# Redesigning a nanobody against a DUF1934 protein

The target was a DUF1934 domain-containing protein from Mycoplasmatota.

Target sequence: MRVKFSSLIKSPQSEDQKIAFESKLEKEEEISIDTQEPFTSYTFTNPENKGVLRIEIYNNKALLITEFSTIVLDKEQKHTIEYNTTYGQMFLESSLQLLSKTENEVNIHYSLYTLKGELVGQYFVVLEIEN

Starting nanobody, numbered sequentially along the chain: QVQLAETGGGLVQPGGARTLSCAASESNFSVLIMGWYRQAPGKPRELVAEIDLNDGTSYGDSLKGRFTISRDNAANTVNLQMNNLAPEDTALYYCNAIKILPTSELDYWGQGTQVTVSS

Co-folded model of the target and the binder:
Amino acid sequence: MRVKFSSLIKSPQSEDQKIAFESKLEKEEEISIDTQEPFTSYTFTNPENKGVLRIEIYNNKALLITEFSTIVLDKEQKHTIEYNTTYGQMFLESSLQLLSKTENEVNIHYSLYTLKGELVGQYFVVLEIEN
Amino acid sequence: QVQLAETGGGLVQPGGARTLSCAASESNFSVLIMGWYRQAPGKPRELVAEIDLNDGTSYGDSLKGRFTISRDNAANTVNLQMNNLAPEDTALYYCNAIKILPTSELDYWGQGTQVTVSS
Repeated sequence: MRVKFSSLIKSPQSEDQKIAFESKLEKEEEISIDTQEPFTSYTFTNPENKGVLRIEIYNNKALLITEFSTIVLDKEQKHTIEYNTTYGQMFLESSLQLLSKTENEVNIHYSLYTLKGELVGQYFVVLEIEN
Repeated sequence: QVQLAETGGGLVQPGGARTLSCAASESNFSVLIMGWYRQAPGKPRELVAEIDLNDGTSYGDSLKGRFTISRDNAANTVNLQMNNLAPEDTALYYCNAIKILPTSELDYWGQGTQVTVSS
């Protein structure tokens, strides 16, 4: 099973940026130990930097999990995100605009803000599932 | 791609002050993590100061109080005010920026500006 990952990134006063790659996909249907919620996990590696990305899709929320952060995306509320850099930690606020999932495609549109409410970026993430 | 340009280096007398500035031609610094690093000949590069997306600041050991990092929204620059300079502050000073991506970070570096504290 394979995935085509892409993210379009829109930042204030900057040109749009796109990240795209194809990777081997580990897809599992799981149940959260903590909340007993069912979810689908998508685990794959960015071939450019060897970083592991894990995306968990629930009914009304998504988690984007990397070594730097766990971005919590919730249709009903914003979340404070701890982002860990090589220089220290900082906090951002997430906002989910769109979450959709089909058998072969996942779409996640979200924004990150500073704690003062300034837009850091808008992110348009697509997973295309092959097989 | 972020391109960084440092200005403000030069020769300064001991006890003097100097402000370094960093600008990007195509990016708003208020949405980047910005930092200053320095490297003296024969020494490793070290953190001088950084300012995060919430304007939280960090400094290298023993530099807090003498050095201050700030954003200048009117000039779209990130500045390093250096006070009470001593010969051990002689180094090549680099501007650094970090852009957050969904799966990674991108680091950008300037070419550096030389600060020389005369004996």

All structures and binding outcomes here are computed predictions, not experimental measurements.

## Design 1: Val31→Phe

Applied to the starting binder, Val31→Phe was predicted to disfavor binding. This CDR1 valine had only grazed the target's Pro12, Leu119 and Val120. With phenylalanine there was no reliable model of the complex, so I can only suspect that the ring was too bulky. The change was dropped.

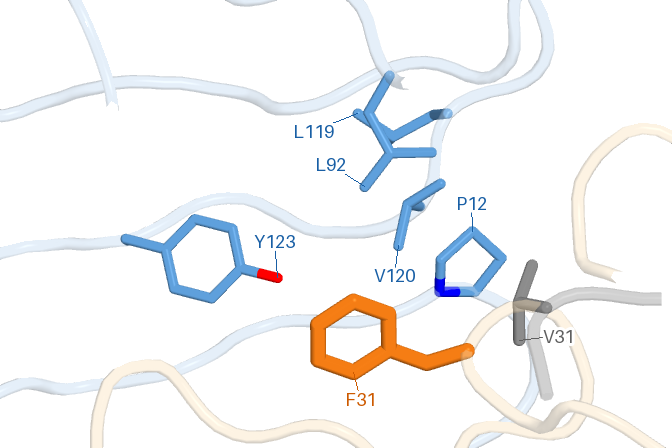
The binder's Val31→Phe, with the old side chain gray, the new one orange, and target residues including Pro12, Leu119 and Val120 blue. Each close-up shows one of several predicted models, with close polar atoms joined by dashes; the text goes by what most predictions agree on, which may be fewer bonds.

## Design 2: Ile100→Gln

With Ile100→Gln, the binder was predicted to hold the target less firmly. In CDR3, the isoleucine had rested against target Tyr83 and Met90, whereas the glutamine variant could not be placed with confidence. A polar amide was probably a poor partner for those largely nonpolar side chains, and isoleucine stayed.

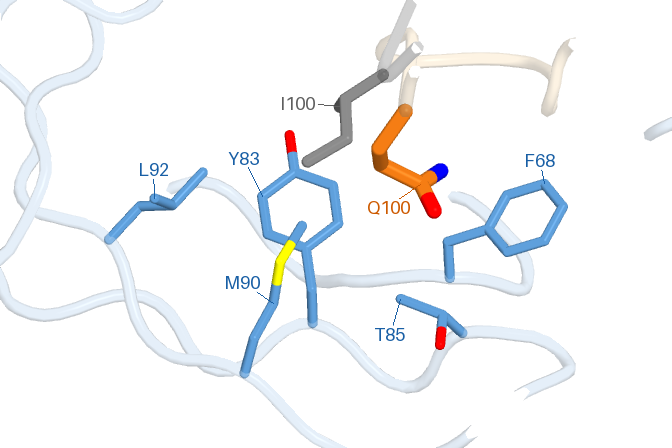
Ile100→Gln near target Tyr83, Met90 and Leu92.

## Design 3: Asn54→Ser

The binder with Asn54→Ser was predicted to fall far short of the starting design. Asn54, in CDR2, had hydrogen-bonded to the target backbone at Phe91 and Leu115 and also leaned on Leu115. The serine variant found no convincing binding position, perhaps because a short hydroxyl could not bridge those backbone groups as the amide had. It was discarded.

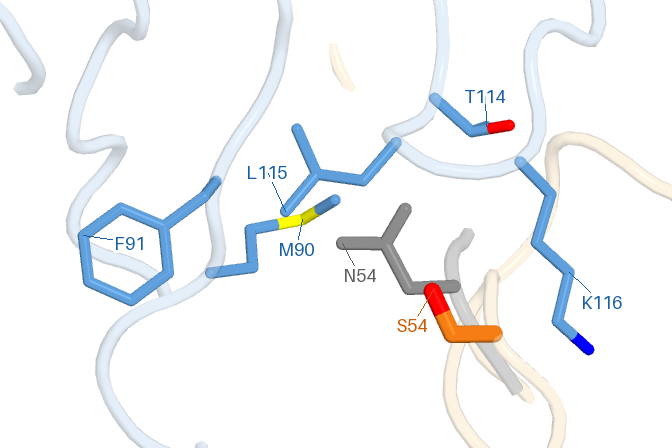
Asn54→Ser beside target Phe91, Leu115 and Lys116.

## Design 4: Asn54→Leu

In terms of predicted binding, Asn54→Leu was a large step backward. Leucine is close to asparagine in shape, but its side chain cannot hydrogen-bond to target Phe91 or Leu115, and no dependable complex emerged. Filling the space was apparently not enough, and asparagine was retained.

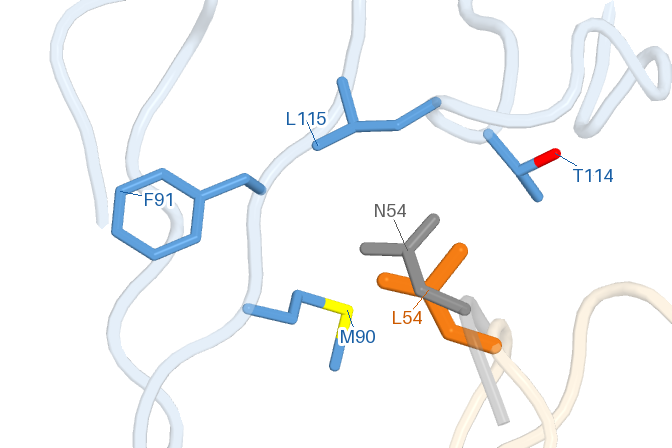
Asn54→Leu beside target Met90, Phe91 and Leu115.

## Design 5: Glu105→Ile

Under Glu105→Ile, the computed affinity hardly moved. The CDR3 glutamate had lain against target Phe68, Tyr83 and Thr85, and isoleucine kept only Phe68. Elsewhere, binder Asn28 gained contact with target Pro12, while binder Thr103 left target Leu53. Trading the acid for a hydrophobic group brought no clear advantage, so the starting binder remained the best design so far.

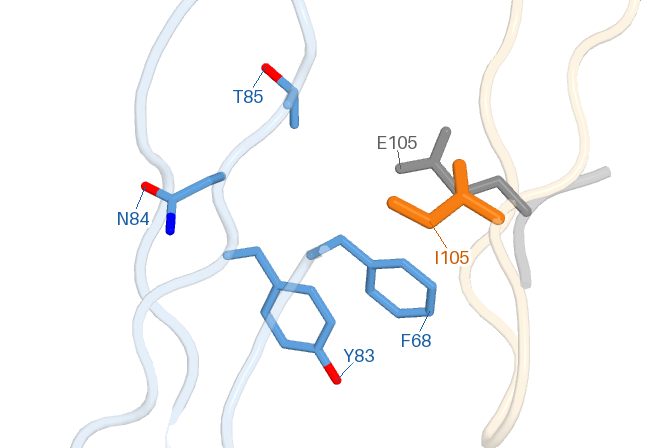
Glu105→Ile near target Phe68, Tyr83 and Thr85.

## Design 6: Asn54→Ala

Asn54→Ala was predicted to disfavor binding strongly. A methyl group offers nothing in place of the amide's bonds to the target backbone, and the model gave no trustworthy arrangement of the two proteins. Since alanine is small, crowding was an unlikely cause. The change was set aside.

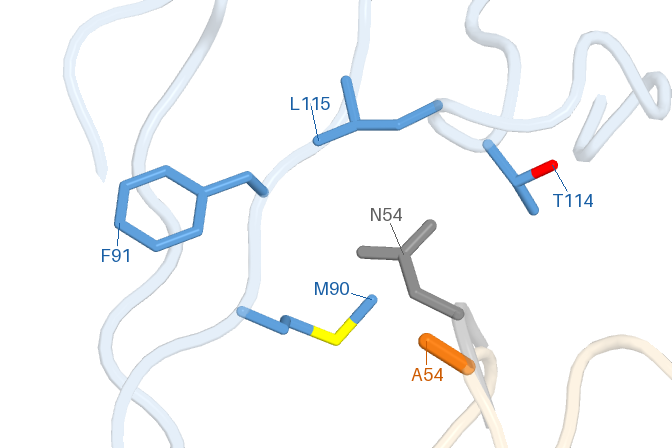
Asn54→Ala near target Phe91, Thr114 and Leu115.

## Design 7: Asn54→Thr

With Asn54→Thr, the modelled binder held the target much less firmly, and its placement was again uncertain. Threonine is polar but, like serine, lacks asparagine's reach. Taken together, the substitutions suggested that the backbone at target Phe91 and Leu115 called for both the length and the hydrogen bonding of the amide, which stayed.

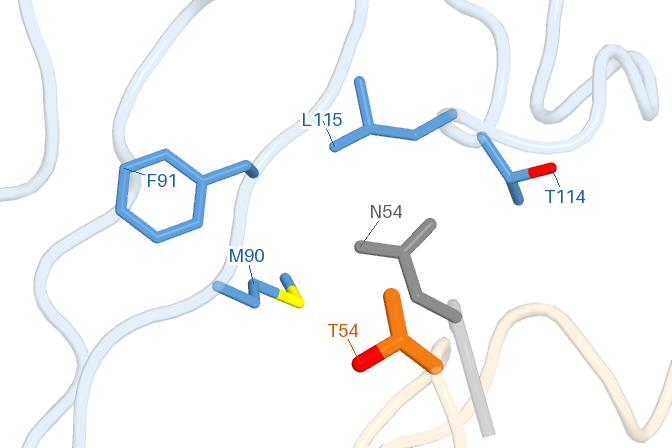
Asn54→Thr next to target Phe91 and Leu115.

## Design 8: Glu105→Arg

The binder with Glu105→Arg was predicted to outbind the starting design. Like isoleucine, arginine kept only target Phe68 from the glutamate's contacts, but the surrounding interface shifted. Binder Leu47 met target Tyr87 as binder Glu50 and Ile98 left it, binder Glu50 hydrogen-bonded to target Thr85, and binder Pro102 reached target Val125.

Because isoleucine had made little difference, removing the acid was probably not the whole explanation. Arginine's long, positively charged side chain may have suited the aromatic surface better. The change was carried forward.

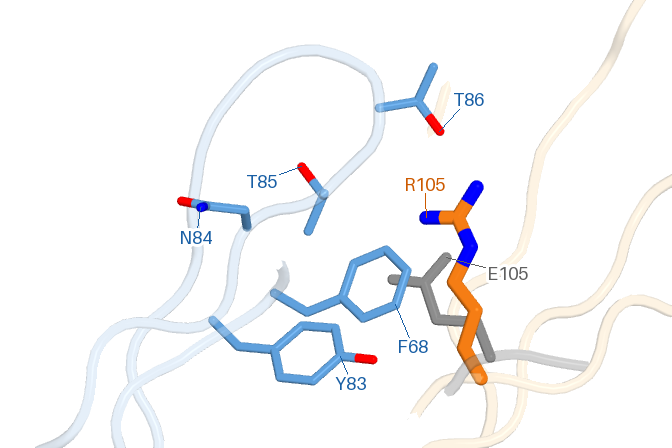
Glu105→Arg near target Phe68, Tyr83 and Asn84.

## Design 9: Lys99→Asn

For predicted binding, Lys99→Asn was a step back from the best design so far. The CDR3 lysine had hydrogen-bonded to target Gln17, which the shorter asparagine only brushed. Binder Pro102 also lost target Ile9 and Val125 while picking up Tyr110. Reach seemed to matter here, and lysine was kept.

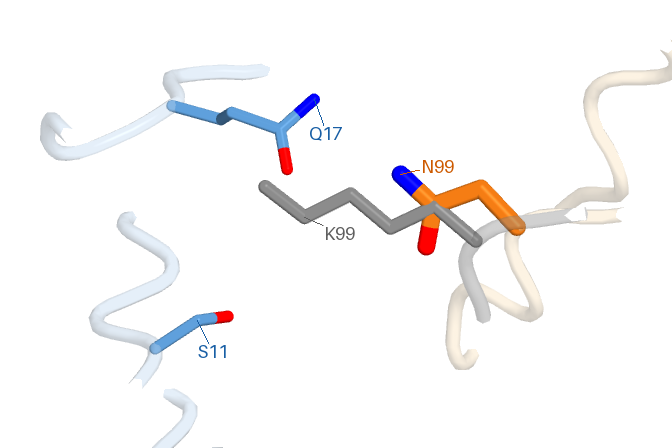
Lys99→Asn beside target Ser11 and Gln17.

## Design 10: Lys99→Asp

Under Lys99→Asp, the expected affinity moved downward. Aspartate made no lasting contact with the target, so the bond to Gln17 was gone, and binder Pro102 again lost target Val125. Neutral asparagine had also done worse, which pointed to the loss of the long, amine-tipped side chain more than to the new negative charge. Lysine remained.

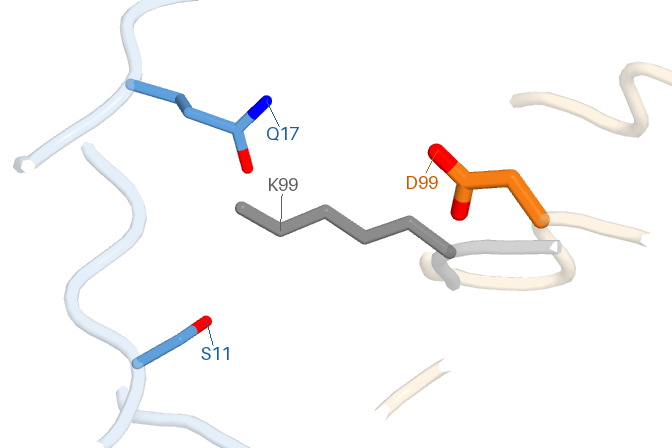
Lys99→Asp near target Ser11 and Gln17.

## Design 11: Asp107→His

Applied to the best design so far, Asp107→His was predicted to favor binding. Neither residue at this CDR3 position touched the target consistently. However, the backbone of binder Ile100 gained a hydrogen bond to target Tyr123, binder Leu101 met target Ile9, and binder Arg105 met target Tyr83, while binder Glu50 lost its bond to target Thr85.

The benefit was presumably indirect, through the loop's shape or the removal of a negative charge. His107 was carried forward with Arg105.

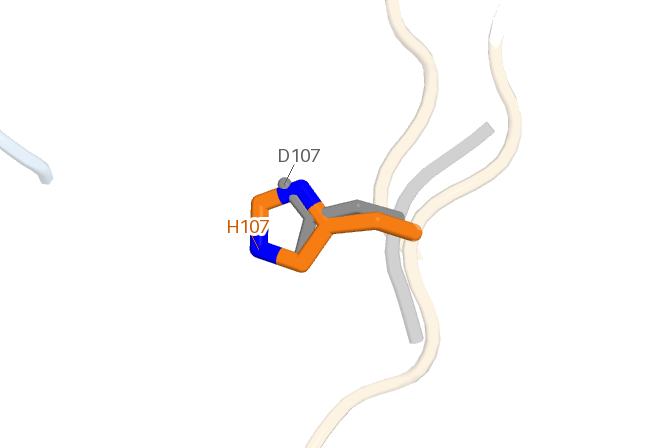
Asp107→His, with no target residue close enough to be drawn.

## Design 12: Ile100→Val

With Ile100→Val, the binder's predicted hold on the target weakened. Valine touched target Tyr83 and Met90, but the backbone hydrogen bond to target Tyr123 disappeared. Among other shifts, binder Leu47 and Glu50 lost contacts with target Thr86, while binder Asn28 gained a bond to the backbone of target Pro12.

Given the glutamine result, this position seemed to need both nonpolar character and enough bulk to seat the loop. Isoleucine was retained.

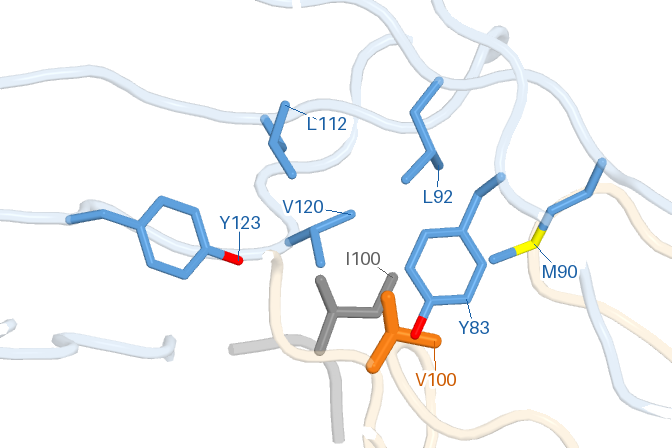
Ile100→Val among target Tyr83, Met90, Val120 and Tyr123.

## Design 13: Met34→Leu

The binder with Met34→Leu was predicted to outperform the best design so far. Neither side chain at this CDR1 position made steady contact with the target. Position 34 usually faces a nanobody's core, so leucine may have adjusted the loop from beneath: binder Asn28 now hydrogen-bonded to the backbone of target Pro12, and binder Val31 settled against that proline.

On the other hand, binder Asp55 lost its salt bridge to target Lys116, and binder Glu26 approached the like-charged target Glu15, so the contacts did not fully explain the gain. Leu34 was carried forward.

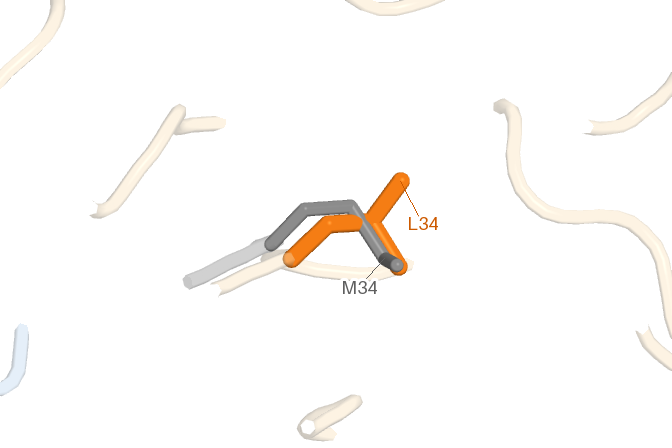
Met34→Leu, with no target residue near enough to appear.

## Design 14: Asn28→Leu

In terms of modelled binding, Asn28→Leu was a major setback. The CDR1 asparagine had bonded to the backbone of target Pro12 and rested on Gln13, whereas leucine had no stable contact. Binder Val31 also came away from target Pro12 and Val120, and new contacts from binder Ser27, Leu32 and Ile33 did not compensate. The amide probably held CDR1 against this target loop, and it stayed.

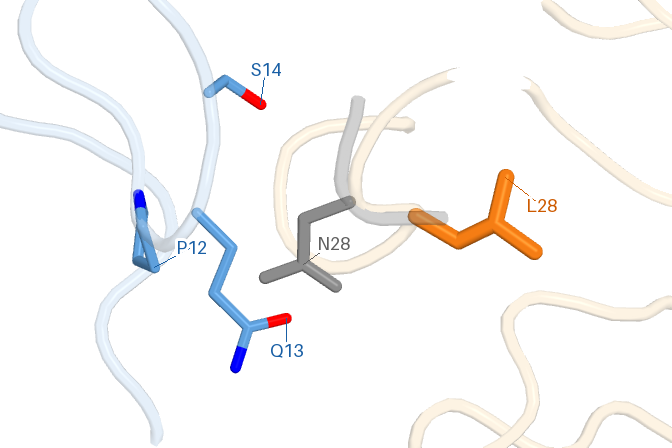
Asn28→Leu beside target Pro12, Gln13 and Ser14.

## Design 15: Leu101→Phe

Under Leu101→Phe, the computed affinity fell. In CDR3, leucine had sat against target Ile9 and Ile19. Phenylalanine kept Ile9, exchanged Ile19 for the polar Gln17, and made a backbone hydrogen bond to target Tyr83. The salt bridge from binder Asp55 to target Lys116 returned, but binder Asn28 and Val31 both lost target Pro12. The ring may have fitted this aliphatic patch poorly enough to shift the binder, and leucine was kept.

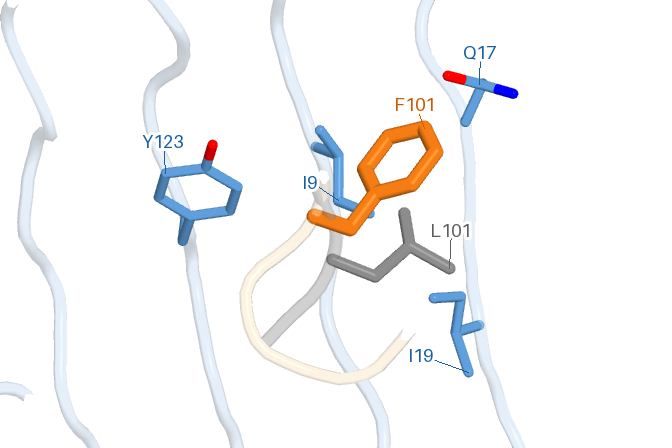
Leu101→Phe near target Ile9, Gln17 and Ile19.

## Design 16: Ser104→Thr

Applied to the best design so far, Ser104→Thr was essentially neutral for predicted binding. This CDR3 serine had only skimmed target Asn46, Asn49, Phe68 and Tyr83. Threonine formed a hydrogen bond to target Asn49, but such a bond may do little more than replace one to water. The change was not adopted.

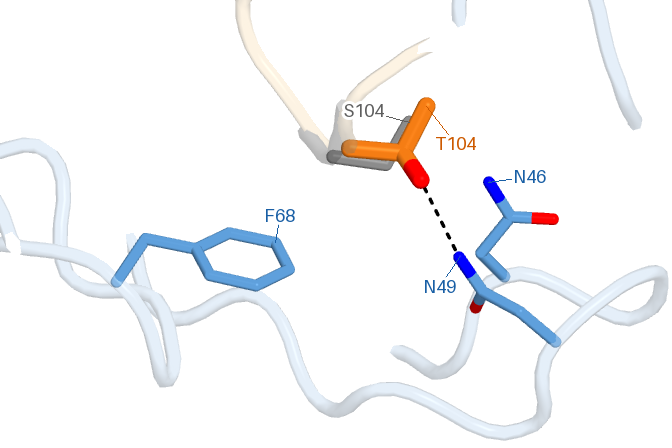
Ser104→Thr near target Asn46, Asn49 and Phe68.

## Design 17: Ser58→Asn

With Ser58→Asn, the binder was expected to hold the target about as firmly as before. The CDR2 serine had been in marginal contact with target Tyr87, and asparagine lay more fully against it. Meanwhile, binder Glu50 moved onto that tyrosine, giving up packing and a hydrogen bond at target Thr86. The gains and losses seemed to cancel, and serine stayed.

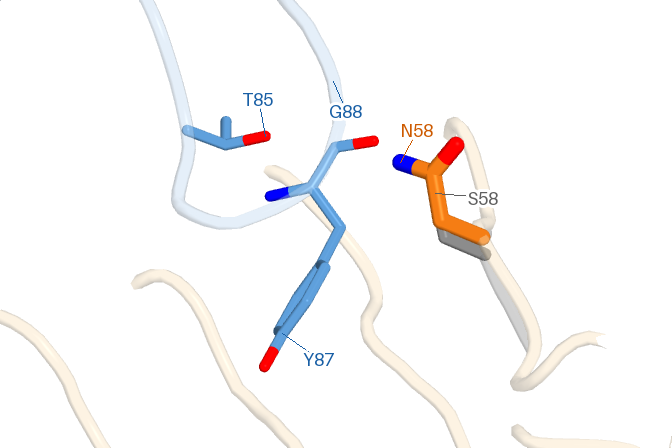
Ser58→Asn beside target Thr85, Tyr87 and Gly88.

## Design 18: Thr103→Leu

The binder with Thr103→Leu was predicted to outbind the best design so far. The CDR3 threonine had touched the target's Phe5, Phe21 and Leu53. Leucine gave up Phe21, kept the others, and extended to target Phe44, Ile55, Leu64 and Thr66. In the framework, binder Tyr37 also gained a hydrogen bond to target Thr86.

These target strands present a mostly hydrophobic pocket, which leucine probably filled better than a short side chain bearing a hydroxyl. The change was kept.

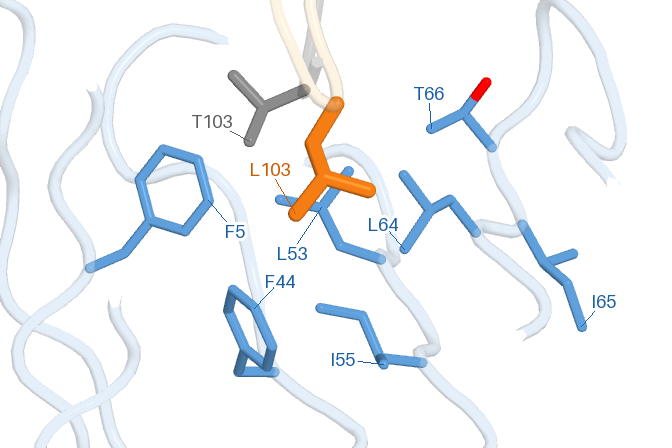
Thr103→Leu among target Phe5, Phe44, Leu53, Ile55, Leu64 and Thr66.

## The final design

The best design overall combined Met34→Leu, Thr103→Leu, Glu105→Arg and Asp107→His. It was predicted to bind far better than the starting nanobody, with a confidently modelled interface.

Final sequence: QVQLAETGGGLVQPGGARTLSCAASESNFSVLILGWYRQAPGKPRELVAEIDLNDGTSYGDSLKGRFTISRDNAANTVNLQMNNLAPEDTALYYCNAIKILPLSRLHYWGQGTQVTVSS

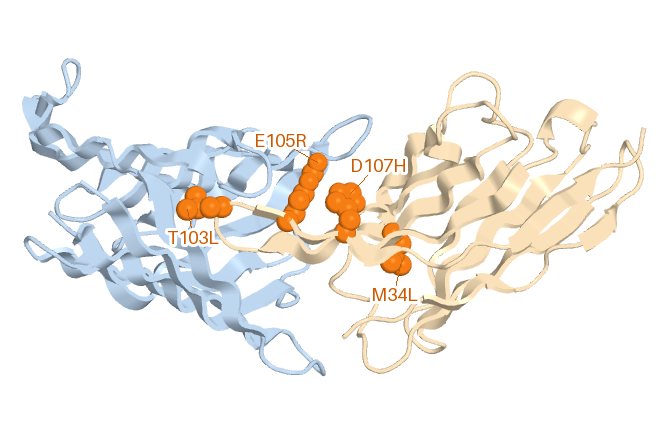
The whole final complex, with the target pale blue, the binder pale orange, and side chains that differ from the start as orange spheres.

## What this target wants from a binder

The predictions favored a hydrophobic stretch of CDR3 laid against the target's strands: Ile100 on target Tyr83, Leu101 on target Ile9 and Ile19, Pro102 near target Tyr123 and Val125, and Leu103 in the pocket around target Phe5, Phe44 and Leu64. Long basic residues were preferred on either side, with Lys99 reaching target Gln17 and Arg105 lying on target Phe68 and Tyr83.

They also favored asparagines that bond to the target backbone, Asn54 at Phe91 and Leu115, and Asn28 at Pro12. Replacing either caused the largest predicted losses. Leu34 and His107 appeared to help without steadily touching the target, whereas added contacts at binder positions 58 and 104 brought no clear gain.

Besides keeping both asparagines, the models argued for avoiding phenylalanine at binder positions 31 and 101, a smaller or polar residue at 100, and a short side chain at 99.